# Fitting a nanobody to an ATP-NAD kinase

A tyrosine sits on a helix of our target, an ATP-NAD kinase from Halobacteriales, with small alanines beside it and hydrophobic and acidic side chains nearby. Facing it is a 124-residue nanobody.

Target sequence: MSDSPVVGVVGADADAVVAAVESAGARATAGTAKRVVEDSDAVVAVGEPALLAVARTGTDAPVLPVAAGPGVRSLPREEVATGVADFVAGDYERVPYPLVDVHVADRTRATALFDLMLVSAEPAQISEYAVERGDDRVARFRADGVVVATPAGSSGYASAAGGPVLTPDTDAVAVVPVAPFETDIDHWVLPPAGLSVSVERDETTVHLLADDRVVGPVEPHEAVHVAPAGSVSLALVAAGRSPFPPA

Starting nanobody: QVQLVESGGGLVQAGGSLKVSCAASGRISSLSPMAWFRQAPGKEREFVSGIILGGITDYADSVKGRFTISRDNTKNTVSLQMDSLKPEDTAVYYCAALEPFGRSYRSPEAYDYWGQGTQVTVSS

A model of the two together, with the target as the first chain:
Amino acid sequence: MSDSPVVGVVGADADAVVAAVESAGARATAGTAKRVVEDSDAVVAVGEPALLAVARTGTDAPVLPVAAGPGVRSLPREEVATGVADFVAGDYERVPYPLVDVHVADRTRATALFDLMLVSAEPAQISEYAVERGDDRVARFRADGVVVATPAGSSGYASAAGGPVLTPDTDAVAVVPVAPFETDIDHWVLPPAGLSVSVERDETTVHLLADDRVVGPVEPHEAVHVAPAGSVSLALVAAGRSPFPPA
Amino acid sequence: QVQLVESGGGLVQAGGSLKVSCAASGRISSLSPMAWFRQAPGKEREFVSGIILGGITDYADSVKGRFTISRDNTKNTVSLQMDSLKPEDTAVYYCAALEPFGRSYRSPEAYDYWGQGTQVTVSS
């Protein structure tokens, strides 16, 4: 008879989740993302910071997101007992959620699960942005910024800026201007491969953000390169939240 | 460190209006979301409205068209004008700030700084 699976728990207030794992008949461990992914067959990530830390490890293990927002169909905290029991029993859909890499010149590299943003450091400051794919100019516009959202991130900042919600099986990102100067400017759904964004004018400092990190400033005419970065395997249980607003 | 102080709560009849305000002290990046959440007795804290990306406003579906969030850039104050109030809007309203950068702004678990809350009660 094989040993029971080890379920690692990452995140704040993990005690309730550990108790739920043990009540469901599995062994639990808790700790940092790096330690948990080394020691565990499956992972529960509690909160967005924990989910991001686990995703950045590159683990192949299934990851159950808890209280990490609807964009990843996370399990609400009040459903932990039910959802963790389903997870331990294998009663979940395993769905790859795509990640993207970003790099700027030789000096800056980051990975995002939700989104990349180029935004002015000051409120209501406008810069000019160019979006390109390979040698093709997709758009050029003046705006407060631009959001490049993965499917997981498409229901967050990108949606608030007017962009579409994407499902994780979409091989695309949403590219959404933030507060564009022109009122009829579009948004775009593009493959991440070969995608770049640049700042065309230096009217204010523009920062690049990747998920929860300020990556650094973007110099005028520097291309911010986007690329696919694999995926994190999320375990979607029946009690998970929907990324779609109620009808 | 950031401190948030709400004001303006109270009792109002259904169909009435009320304005709640939140004054922030300390340094908050212009990129950081500021939001209002509410919690009714026995319910989870839920997103009401937020200002994100230095000026974009967002609203929960249940309040869209009735509530208006605004920011006074000179006083570092975020306000929520609540019109056409319903008994279901009765809750403690919390101001929150997510510093230094943009995580999921609709999730209360993402927020680092919270006010003490102000009670809004809507009578029939």

Every structure and binding change here is computed, and none is confirmed by experiment. Residues are numbered sequentially along each chain, without an antibody numbering scheme.

That tyrosine is the target's Tyr157. At the start it meets the binder's Ile52 and Leu53 from the CDR2 loop and Tyr105 from CDR3. Each mutant is compared with the baseline, the best design so far.

## 1. Tyr105His

What is your verdict on Tyr105His: a help, a hindrance, or neither? A predicted hindrance. The binder's Tyr105 rests against the target's Tyr157, while the histidine mutant has no reliable pose. A smaller, more polar ring may fill that space less well. Tyrosine stays.

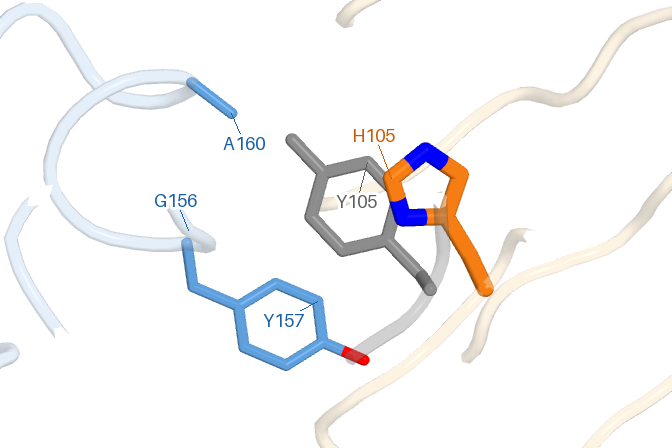
Tyr105His beside the target's Gly156, Tyr157 and Ala160, with the old side chain gray, the new one orange and target residues blue. These views use one predicted model apiece and draw its polar contacts as dashes; the text counts only contacts that most of the models share.

## 2. Ile52Glu

Is the effect of Ile52Glu on affinity positive, negative, or null? Strongly negative, by prediction. The binder's Ile52 lies against the target's Tyr157, and with glutamate no dependable pose emerges. Burying a charge against an aromatic ring is probably costly, and the swap is dropped.

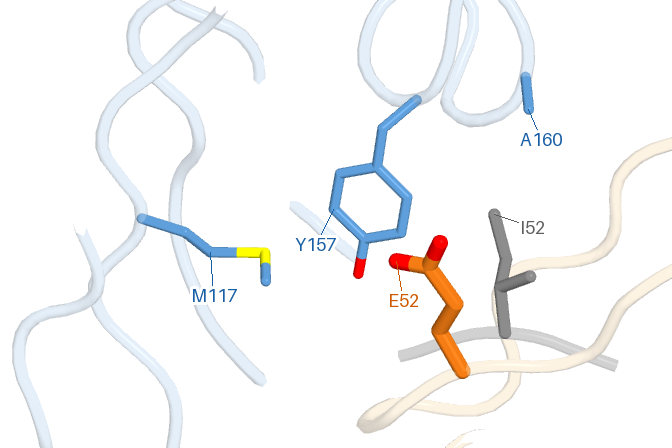
Ile52Glu near the target's Met117, Tyr157 and Ala160.

## 3. Ser104Val

Is Ser104Val likely to strengthen binding? No, it is predicted to be about neutral. In CDR3, serine hydrogen-bonds to the target's Glu48 through both backbone and side chain. Valine only grazes Glu48, Ala68 and Gly69. The contacts do not explain why losing those bonds costs so little. We keep serine.

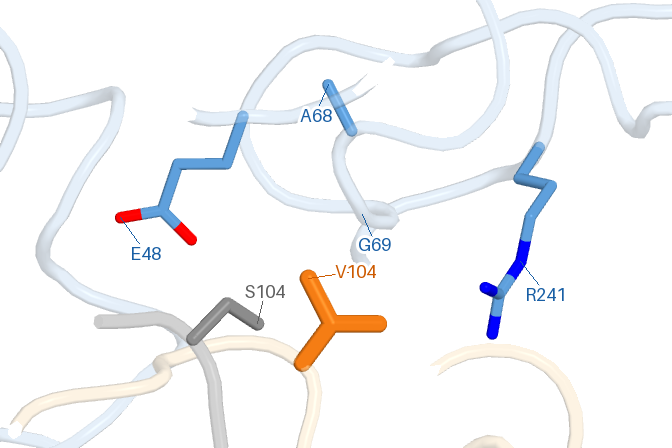
Ser104Val with the target's Glu48, Ala68, Gly69 and Arg241.

## 4. Tyr105Pro

Would you say Tyr105Pro hurts or helps? It hurts predicted binding. The ring that met the target's Tyr157 is gone, and the mutant's placement is uncertain. Proline also restricts the backbone, which may distort CDR3. The baseline stands.

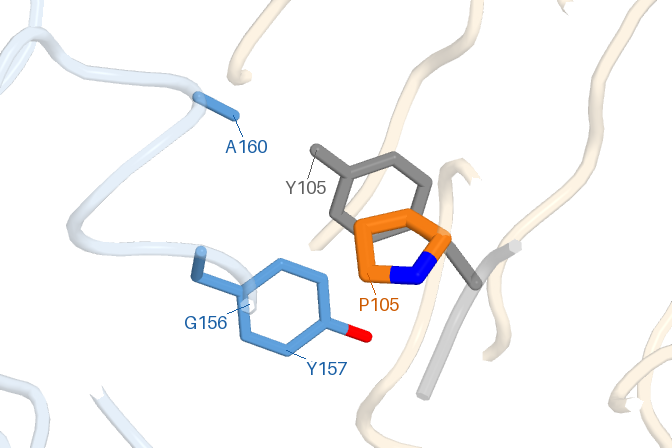
Tyr105Pro beside the target's Gly156, Tyr157 and Ala160.

## 5. Ile52Leu

Help, hindrance, or neither: how do you judge Ile52Leu? A large help to predicted binding. Both side chains touch the target's Tyr157, but the pose shifts. The binder's Leu53 now reaches Leu209, Ile56 reaches Tyr157, and the Arg103 backbone hydrogen-bonds to Glu48. In exchange, its Ser30, Leu31 and Leu53 lose contact with Pro123, Val119 and Val178, respectively.

Leucine branches one carbon farther from the backbone than isoleucine, which may let the loops seat better. This mutant becomes the baseline.

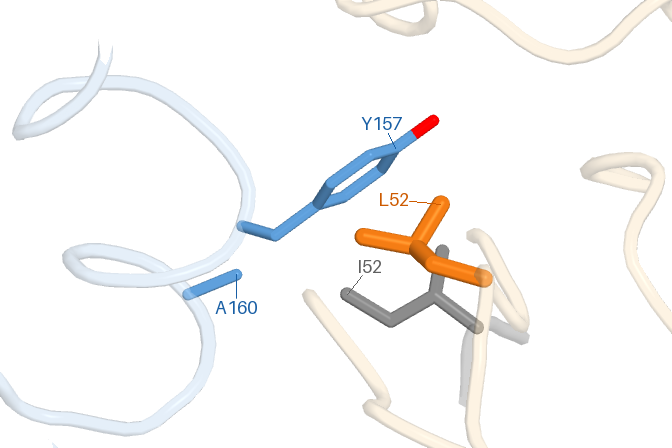
Ile52Leu against the target's Tyr157 and Ala160.

## 6. Tyr105Arg

Does Tyr105Arg have a positive, negative, or null effect? A strongly negative one on computed affinity. Arginine trades contact with the target's Tyr157 for a salt bridge to Glu48, and the pose moves. The binder's Leu31 and Leu53 find Ala121 and Val119, but Leu53 leaves Tyr157, Asp58 leaves Ala160 and Phe101 leaves Asp212. The salt bridge apparently cannot pay for the disturbed packing, so we keep tyrosine.

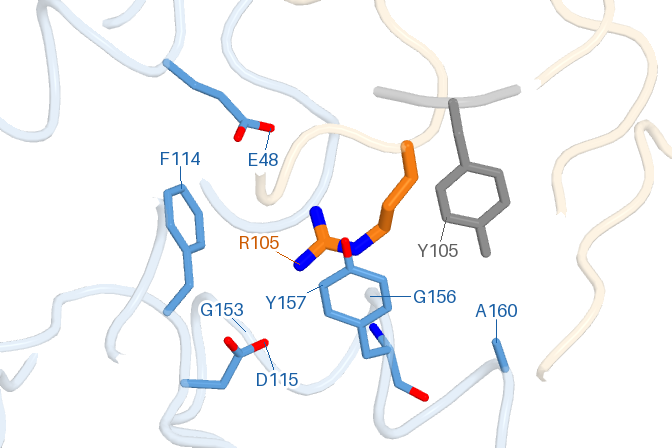
Tyr105Arg among target residues including Glu48, Asp115, Tyr157 and Ala160.

## 7. Ser104Gly

Should we expect Ser104Gly to strengthen binding? No, it probably weakens it. In this baseline, serine hydrogen-bonds to the target's Glu48 and the Gly69 backbone, whereas glycine merely brushes Glu48. The binder's Ser30 and Phe101 gain some packing, but Phe101 loses Asp212, Leu53 loses Leu209, and Arg103 loses its backbone bond to Glu48.

Since valine was tolerated, though on the earlier baseline, glycine's flexibility may matter more than the missing hydroxyl. Serine remains.

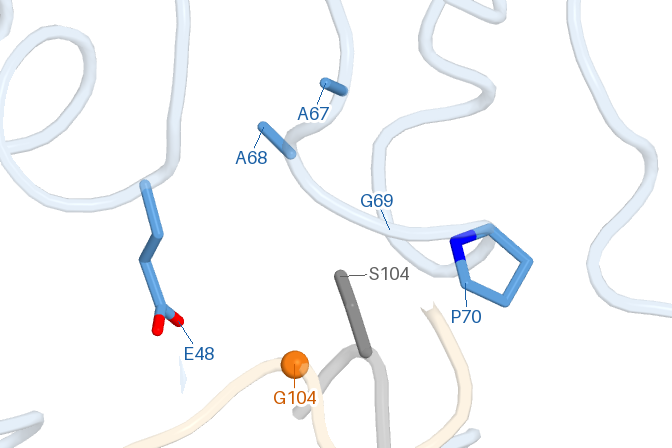
Ser104Gly near the target's Glu48, Ala68, Gly69 and Pro70.

## 8. Tyr105Asn

Does Tyr105Asn hurt or help the binder? It hurts predicted binding badly. Asparagine gives up the target's Tyr157 and scarcely reaches Glu48. As the pose shifts, the binder's Leu53 parts from Leu209, Phe101 from Asp212, and the Arg103 backbone from Glu48. Taken with histidine, proline and arginine, this suggests the position needs a large aromatic ring. The swap is discarded.

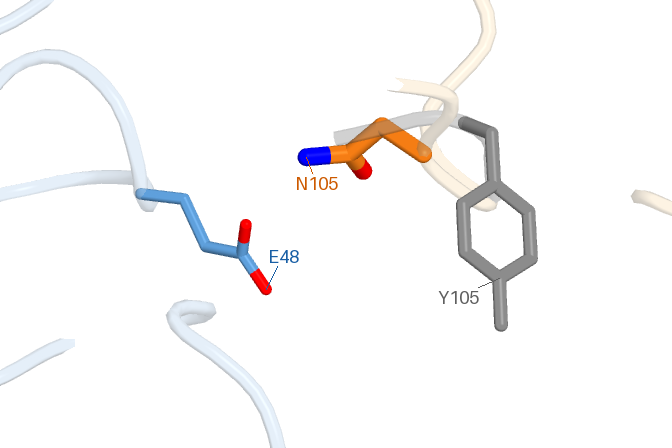
Tyr105Asn near the target's Glu48, with the old binder overlaid on the new pose.

## 9. Leu31Tyr

What would you call Leu31Tyr: a help, a hindrance, or neither? A help, the prediction says. In CDR1, leucine touches the target's Leu209. Tyrosine keeps that contact, extends to Val214 and hydrogen-bonds to His207. Its broad ring plausibly covers more of these hydrophobic strand residues. We carry it forward.

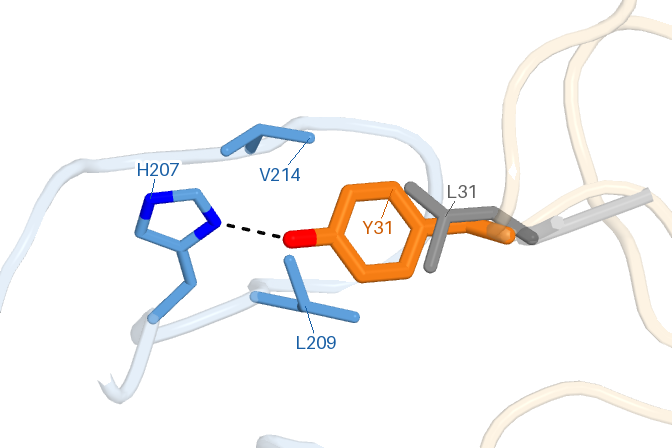
Leu31Tyr with the target's His207, Leu209 and Val214.

## 10. Thr57Ser

Is the effect of Thr57Ser positive, negative, or null? Essentially null for predicted affinity. Either side chain at this CDR2 position only skims the target's Ala160, so the lost methyl group probably has little to do there. Threonine stays.

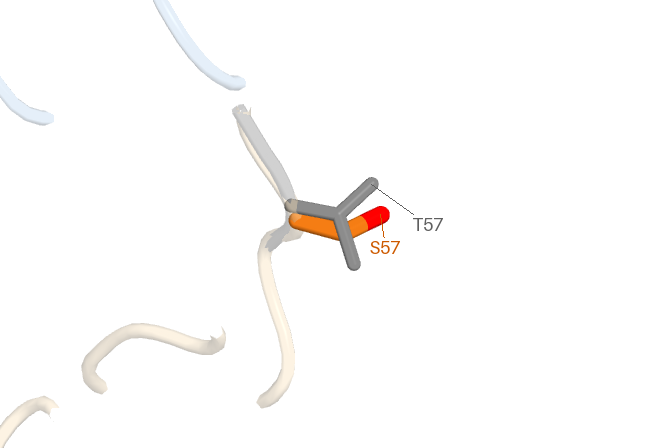
Thr57Ser, with no target residue close enough to draw.

## 11. Leu53Val

Is Leu53Val likely to strengthen binding? Yes, that is the prediction. Leucine touches the target's Met117, Tyr157 and Leu209, and the shorter valine keeps Met117 and Tyr157. Meanwhile the binder's Phe101 gains Asp211 and Arg103 gains Pro70. A compact hydrophobic side chain may leave CDR3 room to settle. Valine joins the baseline.

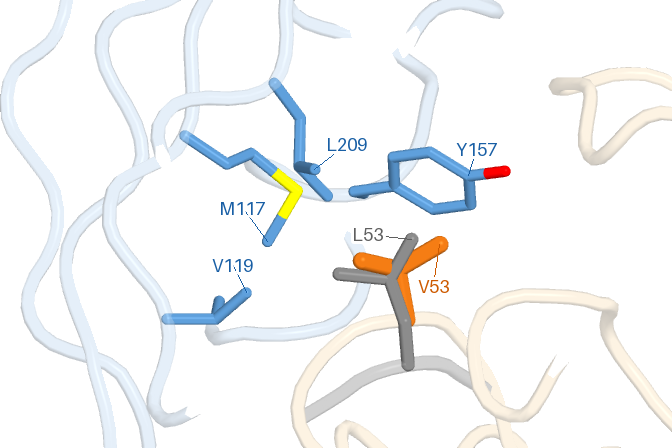
Leu53Val among the target's Met117, Val119, Tyr157 and Leu209.

## 12. Ser32Asn

Can you say whether Ser32Asn hurts or helps? It helps predicted binding. Neither residue at this CDR1 position holds a steady contact with the target. Elsewhere, the binder's Phe101 backbone gains a hydrogen bond to Tyr157 and Glu109 gains a salt bridge to Arg241, although Glu99 comes close to the like-charged Glu48. The binder's Tyr31 loses Val119 and its bond to His207, and Phe101 loses Leu209.

The benefit seems indirect, perhaps through loop shape. Asparagine is kept.

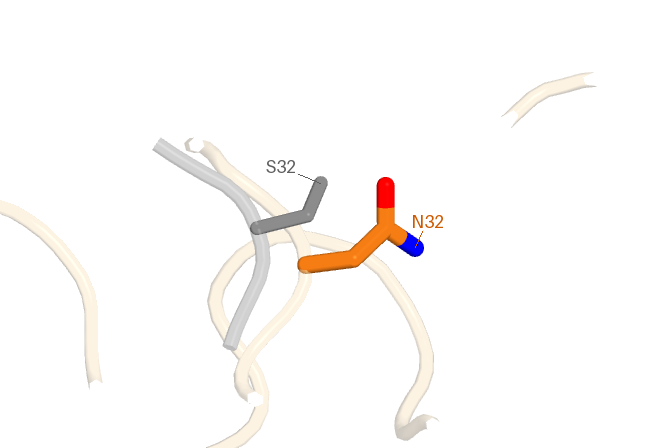
Ser32Asn, with no target residue near enough to show.

## 13. Val53Asp

And your verdict on Val53Asp: help, hindrance, or neither? A large predicted hindrance. Valine touches the target's Met117 and Tyr157, while aspartate retains only Tyr157. The two are similar in size, so the likely cost is a charge on a hydrophobic patch. We keep valine.

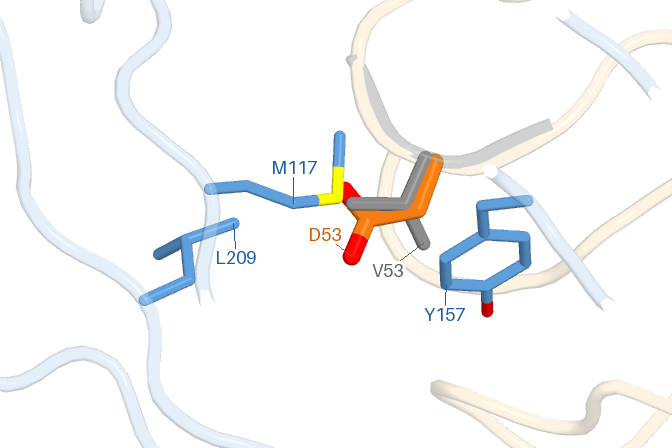
Val53Asp near the target's Met117, Tyr157 and Leu209.

## 14. Tyr31Ile

Is Tyr31Ile positive, negative, or null for affinity? Strongly negative, as modelled. Tyrosine lies against the target's Leu209 and Val214, which isoleucine hardly reaches. The binder also loses a Ser104 hydrogen bond to Glu48 and the Glu109 salt bridge to Arg241. Tyrosine has now outdone both leucine and isoleucine, suggesting that reach and ring shape count beyond hydrophobicity. It stays.

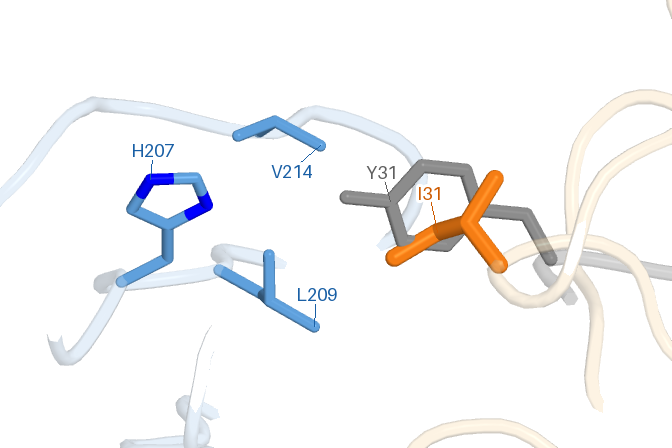
Tyr31Ile with the target's His207, Leu209 and Val214.

## 15. Glu99Tyr

Is Glu99Tyr likely to strengthen binding? No, it is predicted to change little. In CDR3, glutamate sits near the like-charged Glu48 of the target. Tyrosine hydrogen-bonds to Glu48 and leans on Pro49. That looks like better chemistry, and the contacts do not explain the absent gain. The baseline is unchanged.

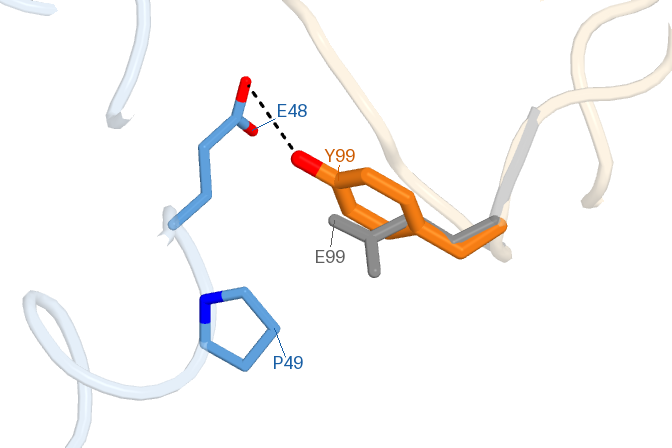
Glu99Tyr beside the target's Glu48 and Pro49.

## What does this target want?

The best design is the mutant from trial 12, carrying Leu31Tyr, Ser32Asn, Ile52Leu and Leu53Val. It is predicted to bind far better than the start, with a confidently modelled interface.

Final nanobody: QVQLVESGGGLVQAGGSLKVSCAASGRISSYNPMAWFRQAPGKEREFVSGILVGGITDYADSVKGRFTISRDNTKNTVSLQMDSLKPEDTAVYYCAALEPFGRSYRSPEAYDYWGQGTQVTVSS

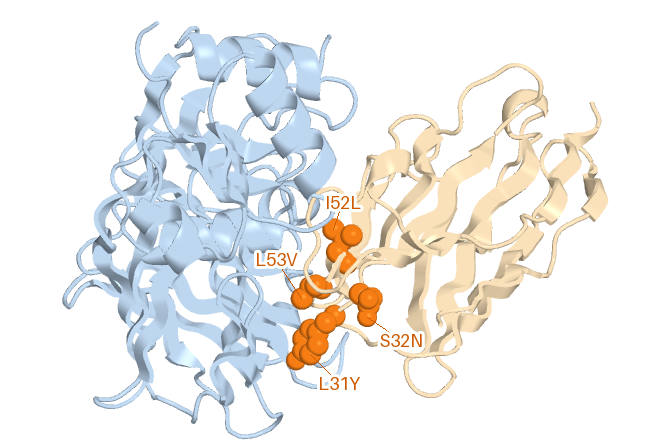
The final complex, with the target pale blue, the binder pale orange and the side chains changed from the start as orange spheres.

The predictions favor hydrophobic cover around the target's Tyr157: leucine at binder position 52 and a compact valine at 53, which also meets Met117. The binder's Ile56 extends that cover to Ala160, Ala161 and Val178. They also favor tyrosine at 31, across the target's Leu209 and Val214, and tyrosine at 105, which ends up against Ala160.

CDR3 supplies the polar contacts. The backbones of its Phe101 and Gly102 hydrogen-bond to the target's Tyr157, Arg103 forms salt bridges with Glu48 and Asp115, and Glu109 pairs with Arg241, though these binder positions are untested by swaps. Serine suits 104 beside Glu48, and asparagine at 32 appears to help indirectly. The swaps tried at 57 and 99 matter little.

The predictions argue against acidic side chains at 52 or 53, isoleucine at 31, glycine at 104, and every replacement tried for Tyr105, even one that gains a salt bridge.